The binder covers a mixed surface on a nucleotidyltransferase domain-containing protein from Selenomonas: the largely nonpolar side of a helix, the strands beside it, and loops rich in acidic residues. The binder is a nanobody, numbered sequentially along its chain rather than by an antibody scheme. All structures and binding effects described here come from computation, not from experiment.

Target sequence: MSIKWGDVNDMKKDVPSRTLAIIQGYANELRNIYGDKLMNVTLFGSYARGDFTEESDIDIFVVVDLNDDAINALRKALVHLTFETNMEHDVDIEPIVMSLTEYHHWASAHPLLKDVQKDGVSLYEAA

Starting nanobody: DVQLQASGGGSVQAGGSLRLSCVASQNINDFFTMGWYRQVPGSQRERVALIMEEYTRYAGSVEGRFTISRDNAKNSIYLQMNNLKPEDSAVYYCRARDYYVYWGQGTQVTVSS

In the starting model, the nanobody's CDR1 and CDR2 lie against the target's helix, while arginines from the framework, CDR2 and CDR3 meet its acidic groups. Each candidate carries one mutation and is compared with the running best, initially this design.

The first candidate changes phenylalanine 32 to isoleucine in CDR1 and is a poorer predicted binder. The phenylalanine ring rests on the target's Leu78, Val79 and Pro95, where helix meets strand. Isoleucine gives these up and touches Ile96 instead. It is also hydrophobic, so the shorter, branched shape is the likely problem.

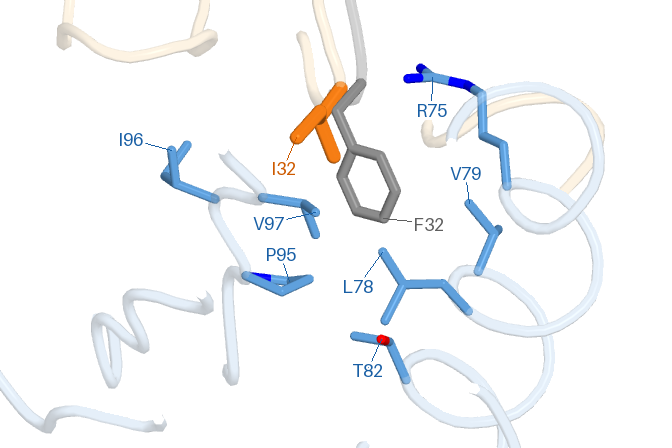
Phenylalanine 32 to isoleucine near the target's Leu78, Val79, Pro95 and Ile96, with the old side chain gray, the new one orange and target residues blue. The close-ups each come from a single predicted structure, whose polar contacts are dashed; the discussion ignores those that don't recur across predictions.

Changing arginine 95 to lysine in CDR3 is predicted to weaken binding. Either side chain forms salt bridges with the target's Asp57 and Glu94, so those contacts do not explain the difference, although the binder's Met52 does lose touch with the target's Phe83. Arginine's broad guanidinium group may span the carboxylates better than lysine's compact amine.

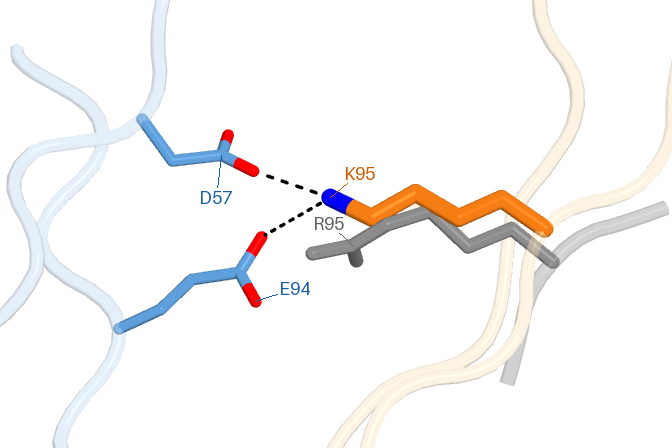
Arginine 95 to lysine, with the target's Asp57 and Glu94.

With tyrosine 99 to phenylalanine, also in CDR3, computed binding is about unchanged. The tyrosine lies on the target's Ile96 and Met98 and hydrogen-bonds to Glu102. Phenylalanine loses Glu102 but keeps the nonpolar contacts and adds Leu112, which suggests that the hydroxyl is dispensable. The running best keeps its tyrosine.

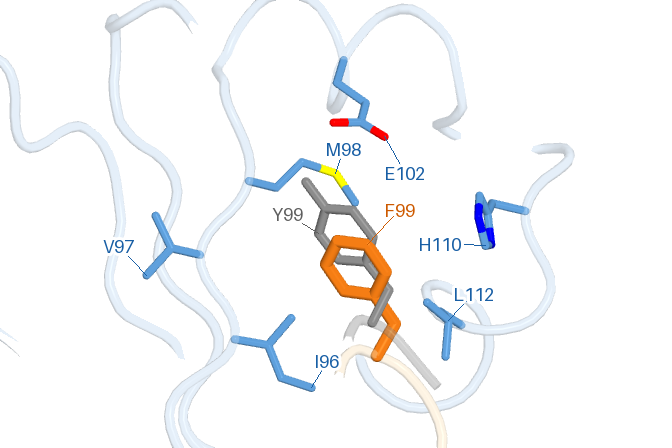
Tyrosine 99 to phenylalanine among the target's Ile96, Met98, Glu102 and Leu112.

Computed binding goes down when CDR1 is mutated from threonine 33 to glycine. The threonine hydrogen-bonds to the target's Glu94, whereas glycine makes no lasting contact. That missing bond is a plausible cause, and glycine may also loosen the loop next to the binder's Phe32.

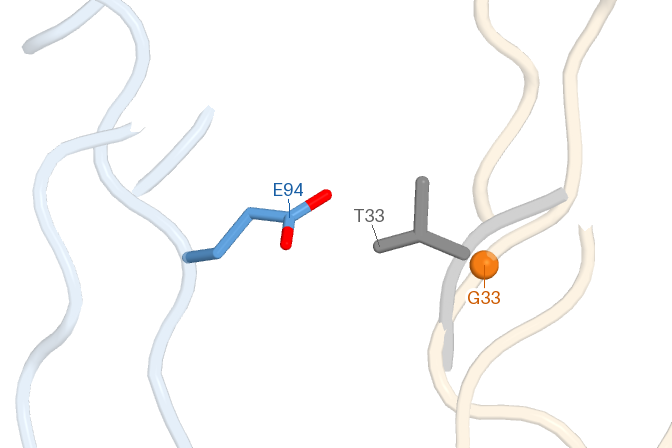
Threonine 33 to glycine beside the target's Glu94.

The candidate with phenylalanine 32 to glutamate is predicted to bind far more weakly. Glutamate forms a salt bridge with the target's Arg75 but abandons Leu78, Val79 and Pro95. The new ion pair apparently cannot repay the loss of a ring covering this nonpolar patch.

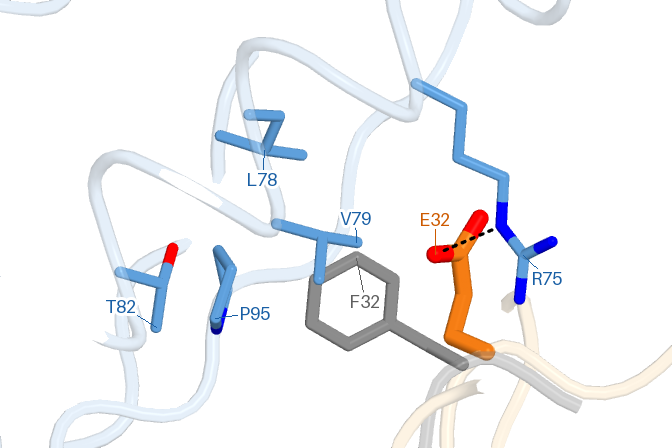
Phenylalanine 32 to glutamate, with the target's Arg75, Leu78, Val79 and Pro95.

In CDR2, tyrosine 55 to arginine gives a poorer predicted binder. The tyrosine sits against Val79 and Phe83 on the target's helix and hydrogen-bonds to His80. Arginine retains the His80 and Phe83 contacts, loses Val79 and adds a salt bridge with Glu84. Holding a charge against this mostly nonpolar face may cost more than the bridge returns.

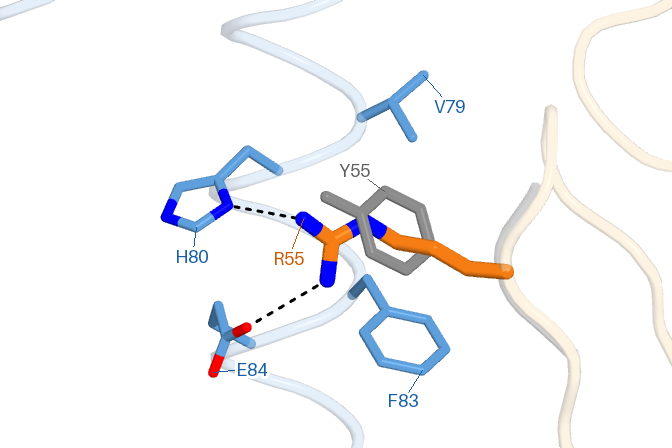
Tyrosine 55 to arginine, with the target's Val79, His80, Phe83 and Glu84.

Mutating phenylalanine 32 to serine is predicted to weaken binding. The small polar side chain only grazes the target's Arg75 and no longer reaches Leu78, Val79 or Pro95. Together with isoleucine and glutamate, it points to a site that favors a large, flat, nonpolar group.

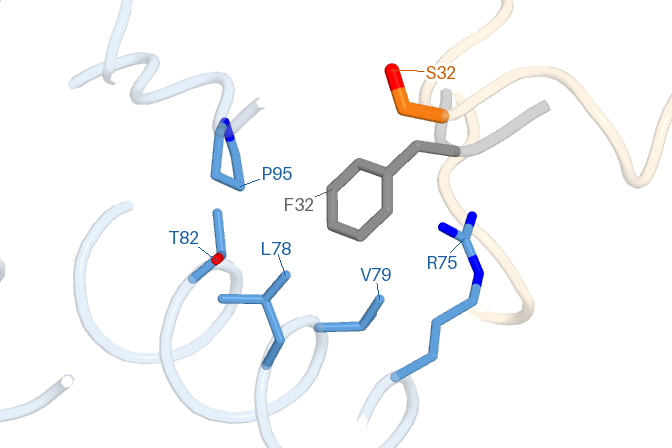
Phenylalanine 32 to serine near the target's Arg75, Leu78, Val79 and Pro95.

For arginine 95 to glycine, computed binding goes down sharply. The nanobody can no longer be placed reliably on the target, so there are no new contacts to interpret. Glycine has nothing to offer the target's Asp57 and Glu94, and the arginine's salt bridges there probably anchor the complex.

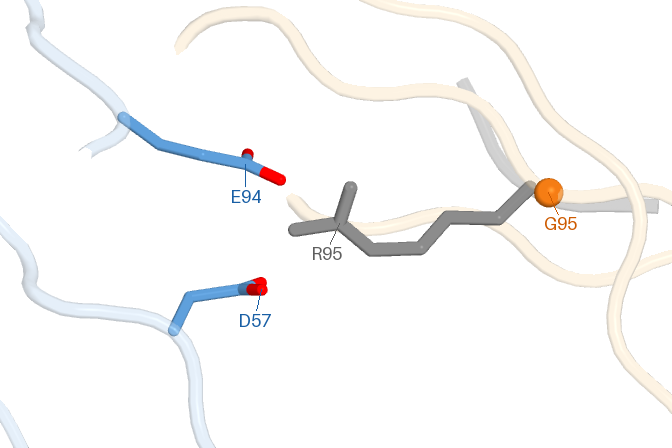
Arginine 95 to glycine, with the target's Asp57 and Glu94.

The candidate carrying arginine 97 to serine, in CDR3, is a much poorer predicted binder. The arginine pairs with the target's Asp59 and Glu94 and lies along Glu94 and Ile96. With serine, the binding arrangement becomes uncertain. Length and positive charge disappear together, and either could matter at this acidic site.

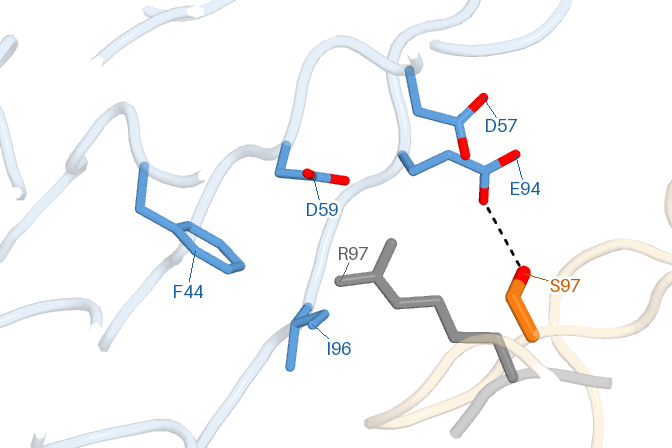
Arginine 97 to serine, with the target's Phe44, Asp57, Asp59, Glu94 and Ile96.

Changing asparagine 29 to phenylalanine in CDR1 leaves predicted binding roughly where it was. Asparagine hardly reaches the target's Arg75, while phenylalanine leans on it and adds a hydrogen bond through the binder's backbone. Losses elsewhere, including the binder's Met52 contact with the target's Phe83, may offset these gains. The mutation is not kept.

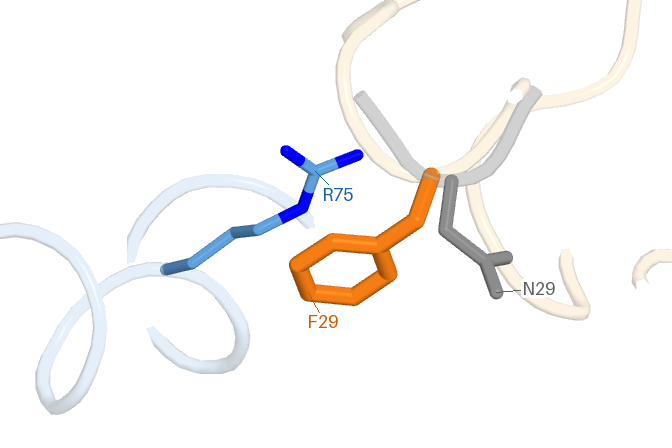
Asparagine 29 to phenylalanine beside the target's Arg75.

Threonine 56 to aspartate, in CDR2, makes little difference to computed binding and is not carried forward. Old and new side chains alike only brush the target's Phe83. The position seems peripheral enough to tolerate a negative charge.

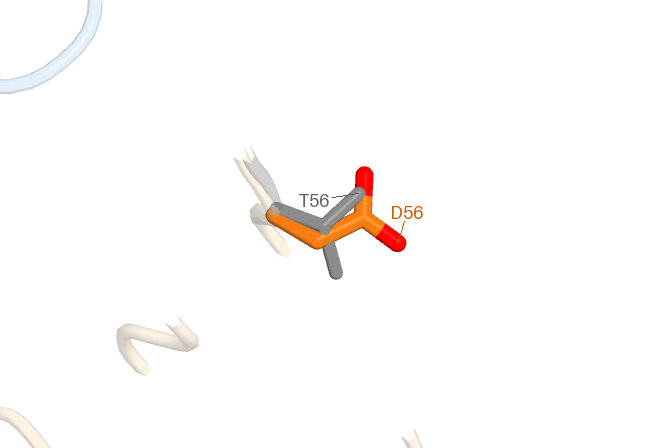
Threonine 56 to aspartate, with no target residue close enough to be drawn.

With tyrosine 55 to aspartate, the nanobody is predicted to bind much more weakly. The ring that met the target's Val79, His80 and Phe83 is gone, and no dependable model of the complex emerges. A short carboxylate is probably a bad match for this nonpolar stretch and might also be repelled by the target's Glu84.

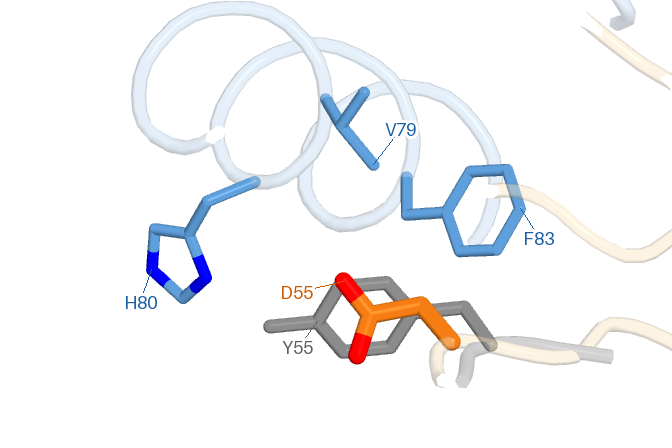
Tyrosine 55 to aspartate, with the target's Val79, His80 and Phe83.

Computed binding goes down steeply with glutamate 53 to lysine in CDR2. The glutamate rests on the target's Val79, and the lysine version has no well-defined placement. That contact alone hardly explains so large a drop. The target's Arg75 is nearby, however, so reversing the charge may turn attraction into repulsion.

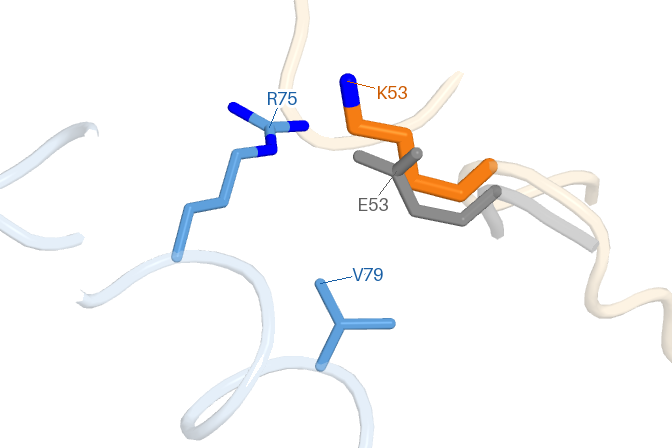
Glutamate 53 to lysine near the target's Arg75 and Val79.

Mutating arginine 95 to aspartate gives a far poorer predicted binder. It puts a negative charge where the arginine bridged the target's Asp57 and Glu94, and the modelled complex is again unreliable. Across the variants here, keeping the positive charge with lysine does less harm than removing or reversing it.

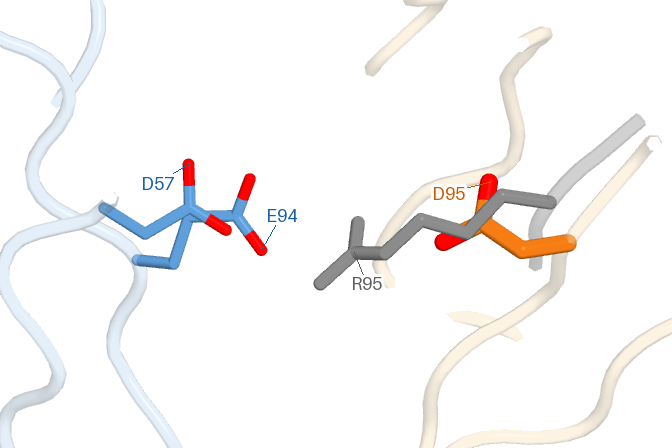
Arginine 95 to aspartate, with the target's Asp57 and Glu94.

The mutation of tyrosine 55 to leucine is predicted to strengthen binding, and this candidate becomes the running best. Leucine gives up the hydrogen bond to the target's His80 and the contact with Val79, and instead nestles against His80 and Phe83. Elsewhere, the binder's Phe32 gains the target's Thr82, Tyr99 gains Leu112 and Arg97 gains Asp57, while Arg95 loses its bridge to Glu94. Given the arginine and aspartate results, a compact, uncharged hydrophobic side chain seems to suit this face of the helix.

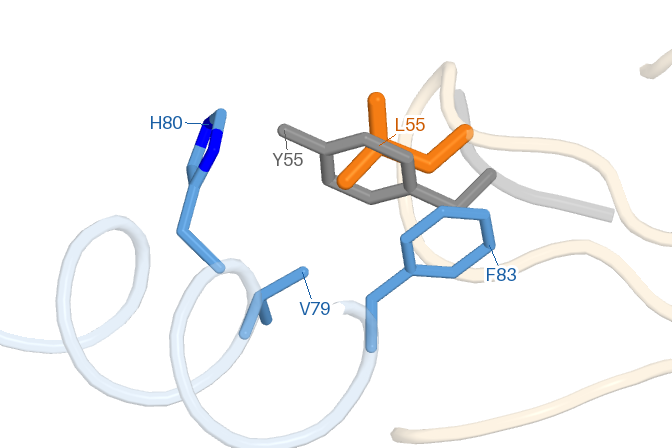
Tyrosine 55 to leucine, with the target's Val79, His80 and Phe83.

Added to the Leu55 design, aspartate 98 to alanine in CDR3 makes computed binding go up, and it joins the running best. Neither side chain does more than skim the target's Ile96, so direct contact does not account for the gain. The binder's Arg95 does recover its salt bridge with the target's Glu94. Removing a negative charge may help the nearby arginines engage the acidic surface.

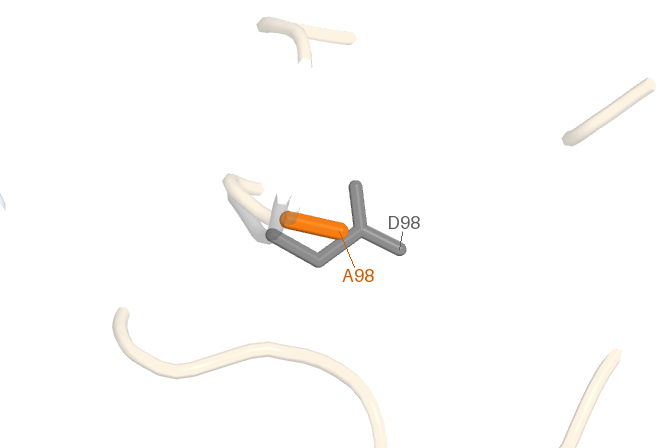
Aspartate 98 to alanine, with no target residue close enough to be drawn.

The best design overall combines tyrosine 55 to leucine with aspartate 98 to alanine. It is a far better predicted binder than the start, and its interface is modelled with confidence.

Final nanobody: DVQLQASGGGSVQAGGSLRLSCVASQNINDFFTMGWYRQVPGSQRERVALIMEELTRYAGSVEGRFTISRDNAKNSIYLQMNNLKPEDSAVYYCRARAYYVYWGQGTQVTVSS

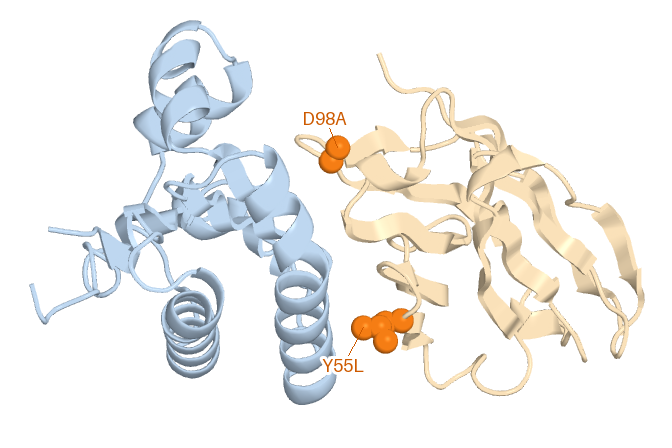
The final complex, with the target pale blue, the binder pale orange and the side chains that differ from the start as orange spheres.

Against this target, the predictions favor positive charge facing the acidic strand and loop residues, and nonpolar packing along the helix. The binder's Arg95 and Arg97 carry the charged part, together engaging the target's Asp57, Asp59 and Glu94, with Thr33 adding a hydrogen bond to Glu94. The binder's Arg47 and Arg57 also form salt bridges, though neither is tested by mutation. On the helix side, the favored binder residues are phenylalanine at 32, over the target's Leu78, Val79, Thr82 and Pro95, leucine at 55, against His80 and Phe83, and glutamate at 53, which pairs with the target's Arg75 in the final model. Alanine is preferred to aspartate at binder position 98, either tyrosine or phenylalanine serves at 99, and 29 and 56 accept the substitutions tried without gain.

The predictions argue against replacing the binder's Arg95, even with lysine, stripping Arg97 or Thr33 down to a smaller residue, making position 53 positive, or placing a charge at 32 or 55. A new salt bridge at those last positions does not appear to make up for a poorer nonpolar fit.